Q: A tryptophan sits at the start of a helix in this target, with charged and small nonpolar residues nearby. The protein is annotated as phosphoribosylglycinamide formyltransferase from Actinomycetota, and the binder is a nanobody, numbered sequentially along its chain.

Target: MPHPIMFDDDDPYLIRVREIALALPEATEVVAHGRPTFRCGKMFANYGGGEKGTKVRHDQSILFIPDDSERQALEEDSRFFVPAYLGAYGWLGLLLDDATDWTEVAELLDASYRQIAPKRAIAELDTR

Starting nanobody: EVQLVESGGGLVQAGGSLRLSCVASGITVSKSALAWYRQPPGNERDWVATIVLRMINYADSVKGRFTVSRDNAKNTLYLQMNSLEPEDTATYYCWDIQNNIWGQGTLVTVSS

The predicted pose of the binder on its target:
Amino acid sequence: MPHPIMFDDDDPYLIRVREIALALPEATEVVAHGRPTFRCGKMFANYGGGEKGTKVRHDQSILFIPDDSERQALEEDSRFFVPAYLGAYGWLGLLLDDATDWTEVAELLDASYRQIAPKRAIAELDTR
Amino acid sequence: EVQLVESGGGLVQAGGSLRLSCVASGITVSKSALAWYRQPPGNERDWVATIVLRMINYADSVKGRFTVSRDNAKNTLYLQMNSLEPEDTATYYCWDIQNNIWGQGTLVTVSS
């Protein structure tokens, strides 16, 4: 069965995530399993996800690949959660709300992108 | 107290250029998520560009013609507008996304 769509294009947090994520070199959006995914070939971010070990959905969240050195600190921060499925591959989610620090989101997306992007794309980002 | 003050608007002929400034206080421009919006006469505000860290994104209608930049020493955000068209006529605003603070706006009029 196809997945239901679990996002709204008018979601102000999704609009902001799109503005940031799609500013990265060669970044594209592909809707997969009812949710926006952001890719540079490989995925570096997803908008929305379920929490591991519960039935709770966080439709207004951003999933990303954390830096290993920061993982423990982020896991202890209540704004972050371990997502279903992608959590097994080391991904984390950040809950989005009116208090969201959008510079922090940009830092997390930058770091996640750099883990999967080709060297030429990273070099282009570094010239900015 | 966060304040944003836009300037540099004025009357320009089609094909011309203008640079808008947004001078900030109460925030550090280089560490802030900031945007440019514009409001054409009698219309709603439209997104123009967003800048945060190294990430800069533009509305399709201005891509290739408009450029966002910062001057950290002056704590100022710029919008360089080239190849201006009459449809670019609007009041231009800068916006501090985190604090939800807008400037007063600066009017740009592009004549044929």
């Amino acid at each position: 069965m196809p997945h239901p769509i679990m996002f709204d294009d008018d979601d102000p947090y999704l609009i902001r995530v799109r503005e940031i994520a799609l500013a990265l070199p060669e970044a594209t959006e592909v809707v997969a399993h009812g949710r926006p995914t952001f890719r540079c070939g490989k995925m570096f971010a997803n908008y929305g996800g379920g929490e591991k070990g519960t039935k709770v959905r966080h439709d207004q969240s951003i999933l990303f690949i954390p830096d290993d050195s920061e993982r423990q600190a982020l896991e202890e921060d209540s704004r972050f959660f371990v997502p279903a499925y992608l959590g097994a591959y080391g991904w984390l989610g950040l809950l989005l709300d009116d208090a969201t620090d959008w510079t922090e989101v940009a830092e997390l997306l930058d770091a996640s992108y750099r883990q999967i992007a080709p060297k030429r794309a990273i070099a282009e980002l570094d010239t900015r | 107290e966060v304040q944003l003050v836009e300037s540099g608007g004025g009357l320009v002929q089609a094909g011309g250029s203008l640079r808008l400034s947004c001078v900030a206080s109460g925030i550090t421009v280089s560490k802030s998520a900031l945007a440019w919006y514009r409001q054409p006469p009698g219309n709603e505000r439209d997104w123009v560009a967003t800048i945060v860290l190294r990430m800069i994104n533009y509305a399709d209608s201005v891509k290739g013609r408009f450029t966002v930049s910062r001057d950290n020493a002056k704590n100022t955000l710029y919008l360089q507008m080239n190849s201006l068209e009459p449809e670019d006529t609007a009041t231009y605003y800068c916006w501090d996304i985190q604090n939800n603070i807008w400037g007063q706006g600066t009017l740009v009029t592009v004549s044929s």

How do they meet?

A: Every structure and outcome here is a prediction from computer models of the pair, with nothing measured. The nanobody's CDR3 lies against that tryptophan, the target's Trp102, and against Arg16. CDR2 spans the target helices bearing Glu19 and Ala106 and reaches the chain's C-terminal end, while CDR1 touches the target's Thr103. Each step mutates the nanobody and is compared with the reference, the best design so far.

Q: What does K31R/I97P do?

A: It is predicted to weaken binding greatly. In CDR1, Lys31 hydrogen-bonds through its backbone to the target's Thr103; in CDR3, Ile97 rests on the target's Arg16 and Trp102. The variant has no reliable modelled position. Proline may distort CDR3, but the mutations cannot be judged separately.

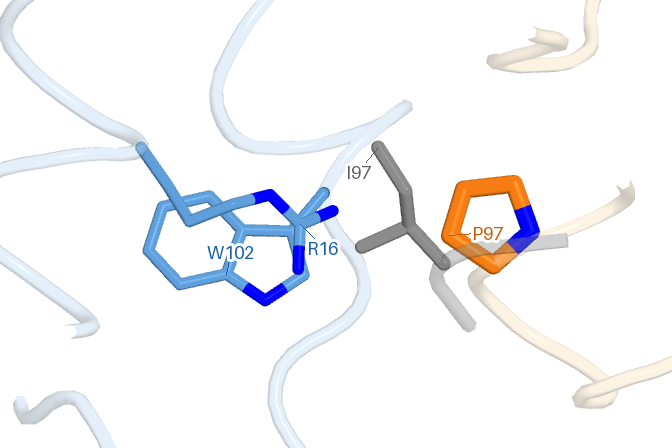
I97P beside the target's Arg16 and Trp102, with the old side chain gray, the new one orange and target residues blue. The close-ups each come from a single predicted structure, whose polar contacts are dashed; only those that persist from model to model count as bonds in the text.

Q: And A33S/R54K?

A: The pair is predicted to be severely damaging. Ala33 in CDR1 only grazes the target, but Arg54 in CDR2 lies along the target's Leu125, Asp126 and Arg128, hydrogen-bonding to the backbone of the latter two. No dependable complex emerges. Lysine keeps the charge but may miss arginine's broad hydrogen-bonding group.

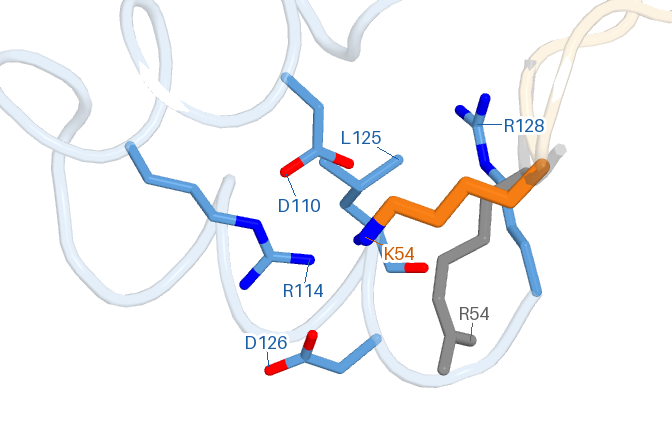
R54K, overlaid on the earlier pose, near the target's Leu125, Asp126 and Arg128.

Q: How does S32G/N57M fare?

A: It is far inferior by the score. Ser32 in CDR1 hardly meets the target, whereas Asn57 in CDR2 hydrogen-bonds to the target's Glu19 backbone and leans on Ala23. The new arrangement is uncertain. Methionine cannot donate that bond, and glycine may loosen CDR1.

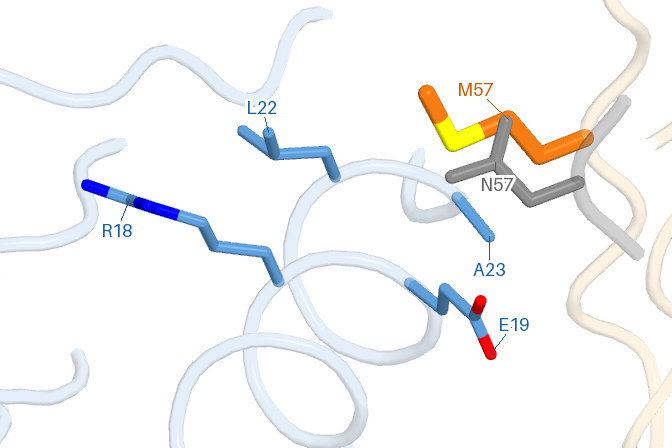
N57M near the target's Glu19 and Ala23.

Q: What about I97V alone?

A: That is predicted to weaken binding. Valine still touches the target's Arg16 and Trp102, but being a carbon smaller than isoleucine, it probably fills the space less well.

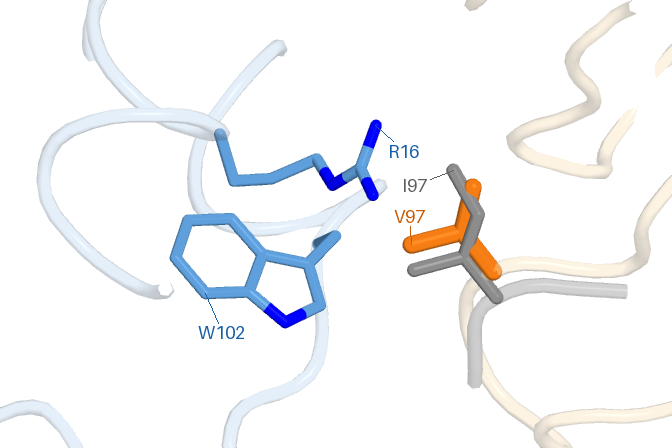
I97V with the target's Arg16 and Trp102.

Q: What comes of R54V/I56V?

A: The pair is predicted to destabilize the complex sharply, and no trustworthy fit is found. Valine cannot make Arg54's side-chain hydrogen bonds to the target's tail. That seems the likelier cause, since Ile56, also in CDR2, merely brushes the target's Ala23.

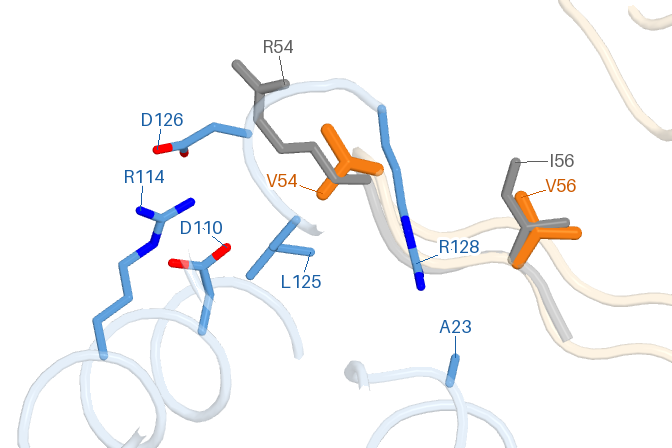
R54V/I56V, overlaid on the earlier pose, with the target's Ala23, Asp126 and Arg128.

Q: And T50D/N57W?

A: This is predicted to be very harmful. Thr50 in CDR2 touches and hydrogen-bonds to the target's Glu19. The variant's placement is unresolved, but aspartate would set one negative charge against another, and tryptophan may crowd the helix where Asn57 sat.

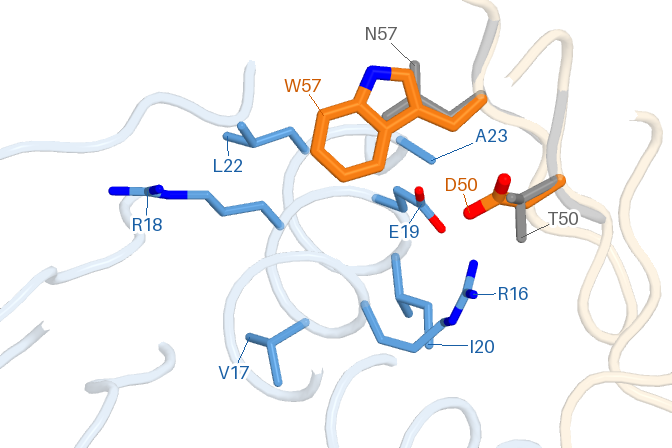
T50D/N57W, overlaid on the earlier pose, near the target's Glu19 and Ala23.

Q: What does T50K do?

A: It is predicted to weaken binding drastically. Lysine could in principle pair with the target's Glu19, yet no convincing complex forms. The spot may suit a short hydroxyl-bearing side chain, whatever charge is offered instead.

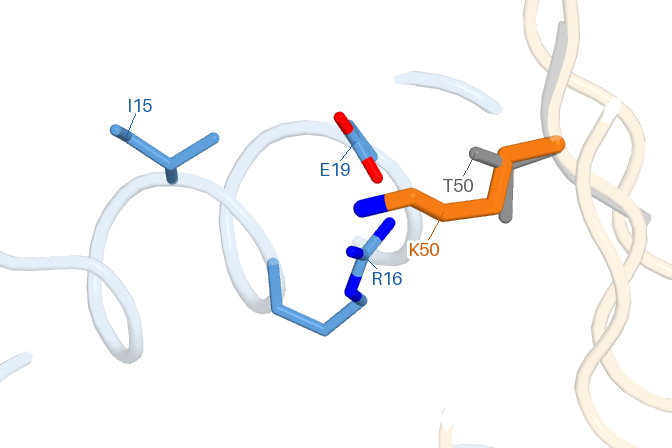
T50K, overlaid on the earlier pose, beside the target's Arg16 and Glu19.

Q: How about N57S/I97M?

A: This is predicted to strengthen binding, and it becomes the reference. Ser57 retains asparagine's contacts. Met97 keeps the target's Arg16 and Trp102, extends to Glu19 and Ile20, and adds a backbone hydrogen bond to Arg16. The nanobody's Arg54 also moves clear of the target's like-charged Arg114. Methionine's flexible reach plausibly helps, though neither mutation is tested alone.

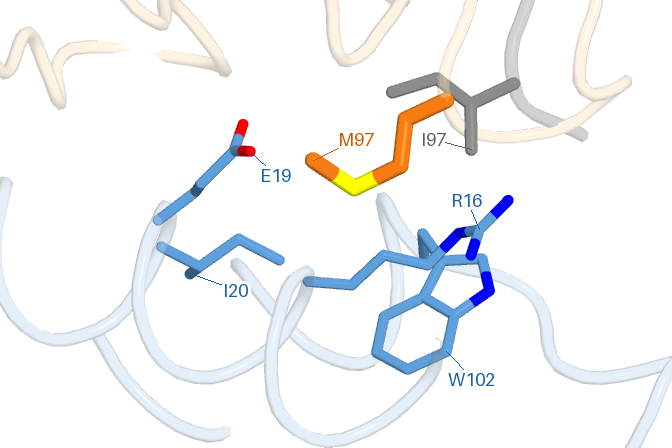
I97M among the target's Arg16, Glu19, Ile20 and Trp102.

Q: What happens with R54S/S57Y?

A: It is far inferior by the score. Ser54 loses steady contact with the target. Tyr57 gives up the bond to the target's Glu19 backbone, instead reaching Ala23, Leu24 and Leu125 and hydrogen-bonding to Asp110. The nanobody appears to shift, losing the hydrogen bonds from its Lys31 and Thr50, and the new contacts apparently do not compensate.

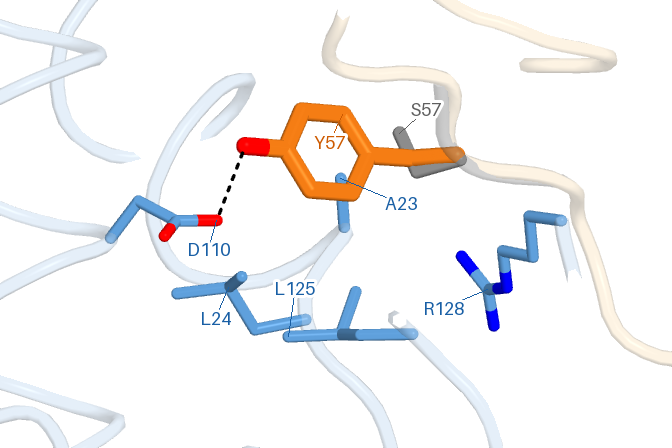
S57Y, with the old binder overlaid on the new pose, near the target's Ala23, Leu24, Asp110 and Leu125.

Q: And R54Y by itself?

A: It is predicted to be highly damaging. Tyrosine still touches the target's Leu125 and finds a hydrogen bond to Asp110, but the bonds to the Asp126 and Arg128 backbone disappear. The nanobody's Met55 and Met97 also leave the target's Ile20. This single mutation suggests that bulk cannot replace arginine's hold on the tail.

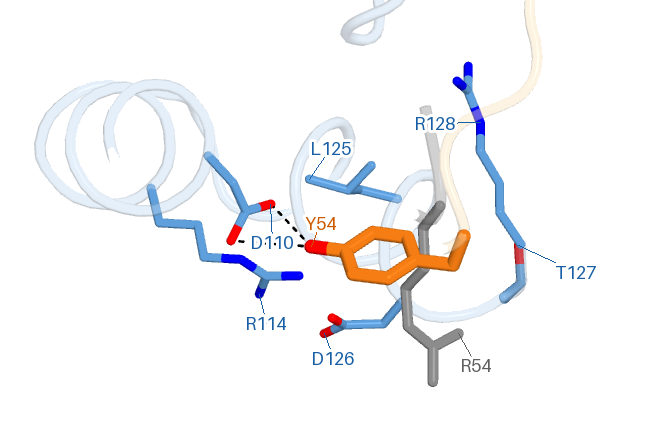
R54Y among the target's Asp110, Leu125, Asp126 and Arg128.

Q: What does S32N/S57F give?

A: A large predicted weakening of binding, with no reliable structure. Ser32 makes little contact, while phenylalanine removes Ser57's ability to bond to the target's Glu19 backbone and adds considerable bulk. That makes position 57 the stronger suspect.

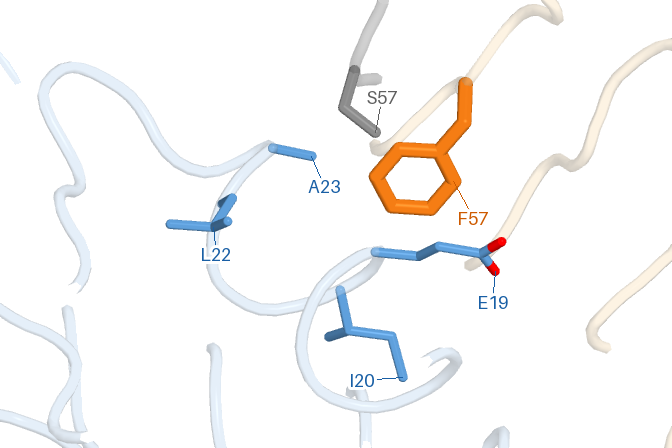
S57F near the target's Glu19 and Ala23.

Q: How does T50H/R54G fare?

A: The pair is predicted to destabilize the complex severely, leaving its geometry in doubt. Histidine puts a ring where threonine fitted against the target's Glu19, and glycine leaves no side chain to reach the target's tail. Either could suffice.

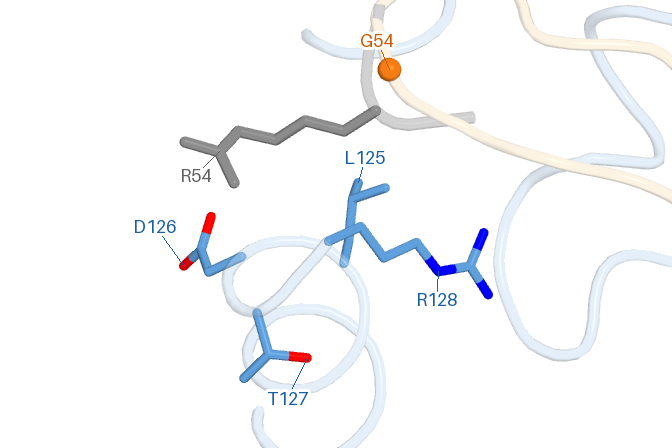
R54G, overlaid on the earlier pose, with the target's Leu125, Asp126 and Arg128.

Q: What about S30E/K31R?

A: This is predicted to be advantageous, and both CDR1 mutations carry forward. Arg31 keeps the backbone bond to the target's Thr103 and adds a salt bridge to Glu107, a plausible source of the gain. Position 30 makes no lasting contact as serine or glutamate, so its share is unknown. In hindsight, proline looks the likelier problem in K31R/I97P.

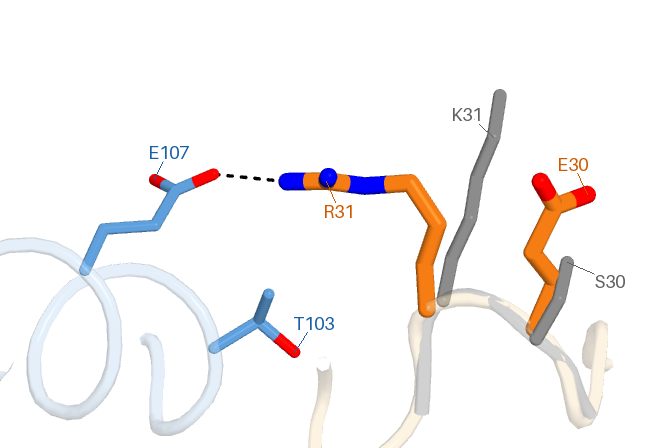
S30E/K31R with the target's Thr103 and Glu107.

Q: And V52A/R54G?

A: It is predicted to be very harmful, and the nanobody cannot be placed with confidence. Val52 in CDR2 nestles against the target's Ile20 and Ala106. Alanine would probably leave a gap there, while glycine again removes the side chain that holds the tail.

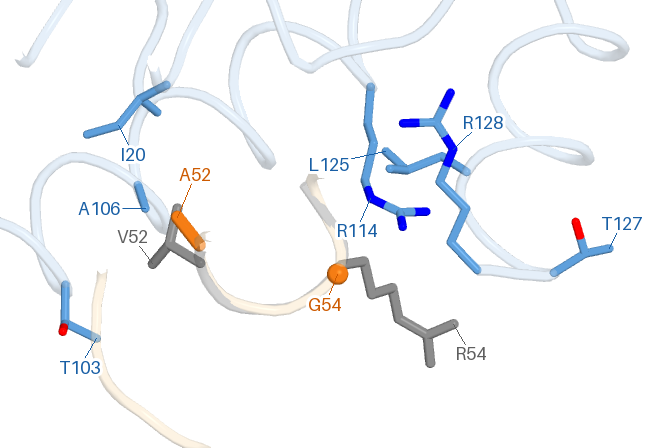
V52A/R54G near the target's Ile20, Ala106, Leu125 and Arg128.

Q: What comes of R54T/M97I?

A: It is inferior by the score. Thr54 touches only the target's Arg128, without arginine's hydrogen bonds, and Ile97 retreats to Arg16 and Trp102. The nanobody's framework Tyr37 also loses a hydrogen bond to the target's Glu19. The contacts do not explain why this drop is milder than with the other replacements of Arg54.

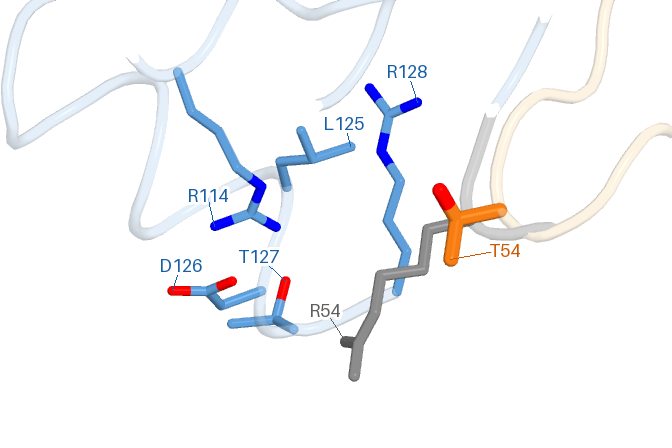
R54T beside the target's Leu125, Asp126 and Arg128.

Q: How about L53Y/S57R?

A: The pair is predicted to weaken binding greatly. Leu53 in CDR2 covers the target's Thr103, Ala106 and Glu107; tyrosine keeps only Glu107 and reaches Asp110. Arg57 touches the target's Leu22 and Ala23 but drops the Glu19 backbone bond. The nanobody gains polar links to the tail, including a salt bridge from Arg54 to the target's Asp126, but loses packing on Glu19 and Ile20. The larger side chains may lever it off the helices.

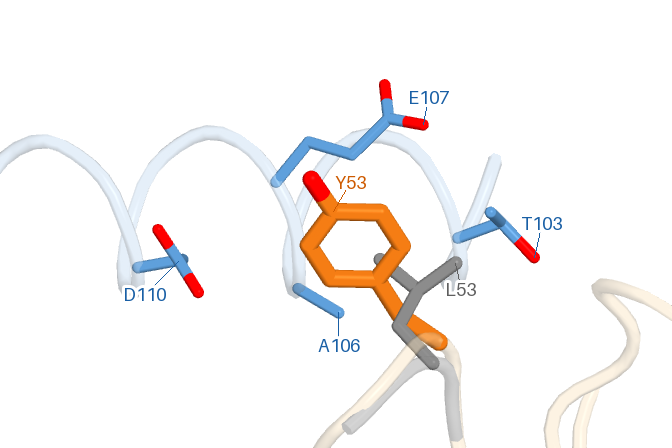
L53Y with the target's Thr103, Ala106, Glu107 and Asp110.

Q: What does Q98N do?

A: It is predicted to stabilize the complex, and it joins the reference. In CDR3, Gln98 hydrogen-bonds to the backbone of the target's Thr100 and Trp102. Asparagine trades the Thr100 bond for bonds to Asp101 and Thr103, and also presses on Trp102, as the nanobody's Ala33 now does. The shorter amide seems to fit the start of this helix better, outweighing the hydrogen bonds lost from the nanobody's Tyr37 and Met97.

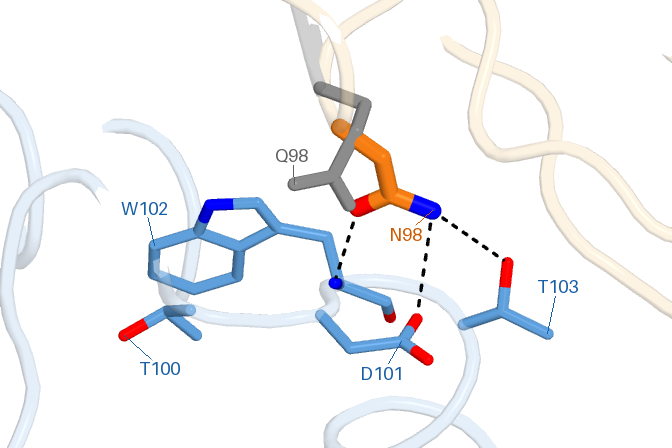
Q98N among the target's Thr100, Asp101, Trp102 and Thr103.

Q: And V52L/L53V?

A: The swap is predicted to be severely damaging, with no credible docking. These neighbours together cover the target's Ile20, Thr103, Ala106 and Glu107. Their combined size and greasiness are unchanged, so shape probably matters at one or both positions.

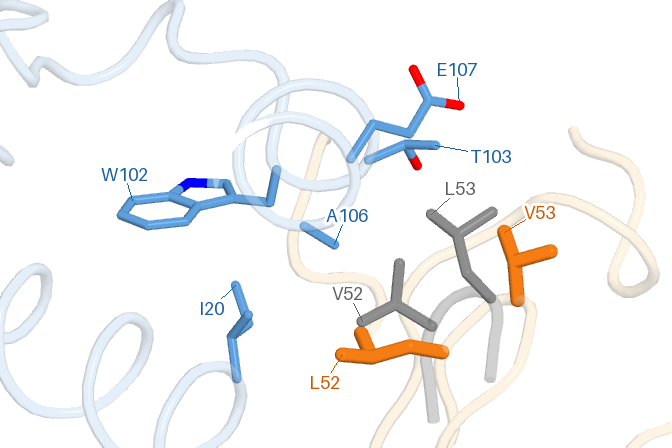
V52L/L53V near the target's Ile20, Thr103, Ala106 and Glu107.

Q: What happens with R31F/S57R?

A: It is far inferior by the score. Phe31 keeps the backbone bond to the target's Thr103 but cannot form the salt bridge to Glu107. Arg57 again exchanges the Glu19 backbone bond for contact with the target's Leu22 and Ala23. The nanobody's Tyr37 and Met97 regain contact with Glu19, apparently too little to offset those losses.

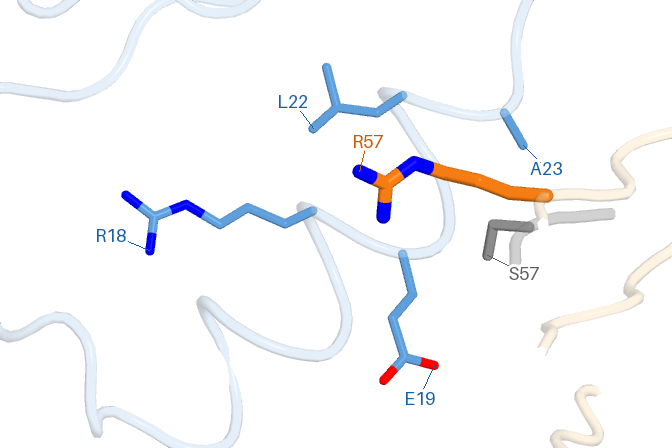
S57R near the target's Glu19, Leu22 and Ala23.

Q: Which design comes out best overall?

A: The one carrying S30E/K31R/N57S/I97M/Q98N. It is far superior to the start by the score, and its interface is modelled with confidence.

Final nanobody: EVQLVESGGGLVQAGGSLRLSCVASGITVERSALAWYRQPPGNERDWVATIVLRMISYADSVKGRFTVSRDNAKNTLYLQMNSLEPEDTATYYCWDMNNNIWGQGTLVTVSS

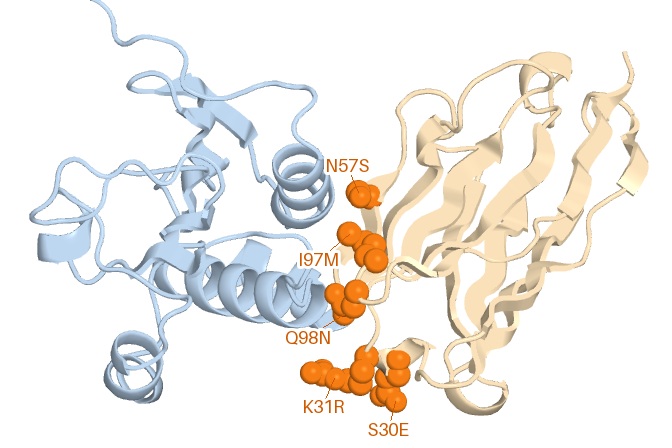
The whole final complex, with the target pale blue, the nanobody pale orange and the side chains that differ from the start as orange spheres.

Q: What does this target want from a binder?

A: The predictions favor a nonpolar centre ringed by well-placed polar groups. In the centre, the nanobody's Val52, Leu53 and Met55 cover the target's Ile20, Ala23, Leu24 and Ala106. The target's Glu19 is best met by small hydroxyl-bearing residues, Thr50 and Ser57, backed by the framework's Trp47. Arginine is favored at binder position 54, to bond to the target's tail backbone, even though it lies close to the target's Arg114 in the final model, and at 31, to pair with the target's Glu107. In CDR3, Trp95 and a long, flexible Met97 rest on the target's Arg16, with Met97 also touching Trp102, while a short amide at 98 bonds to the target from Asp101 to Thr103.

The predictions argue against replacing Arg54, putting charge or bulk at 50, placing large side chains at 57, reshaping 52 and 53, or using valine or proline at 97. Much of that evidence comes from paired mutations; only T50K, R54Y, I97V and Q98N are isolated.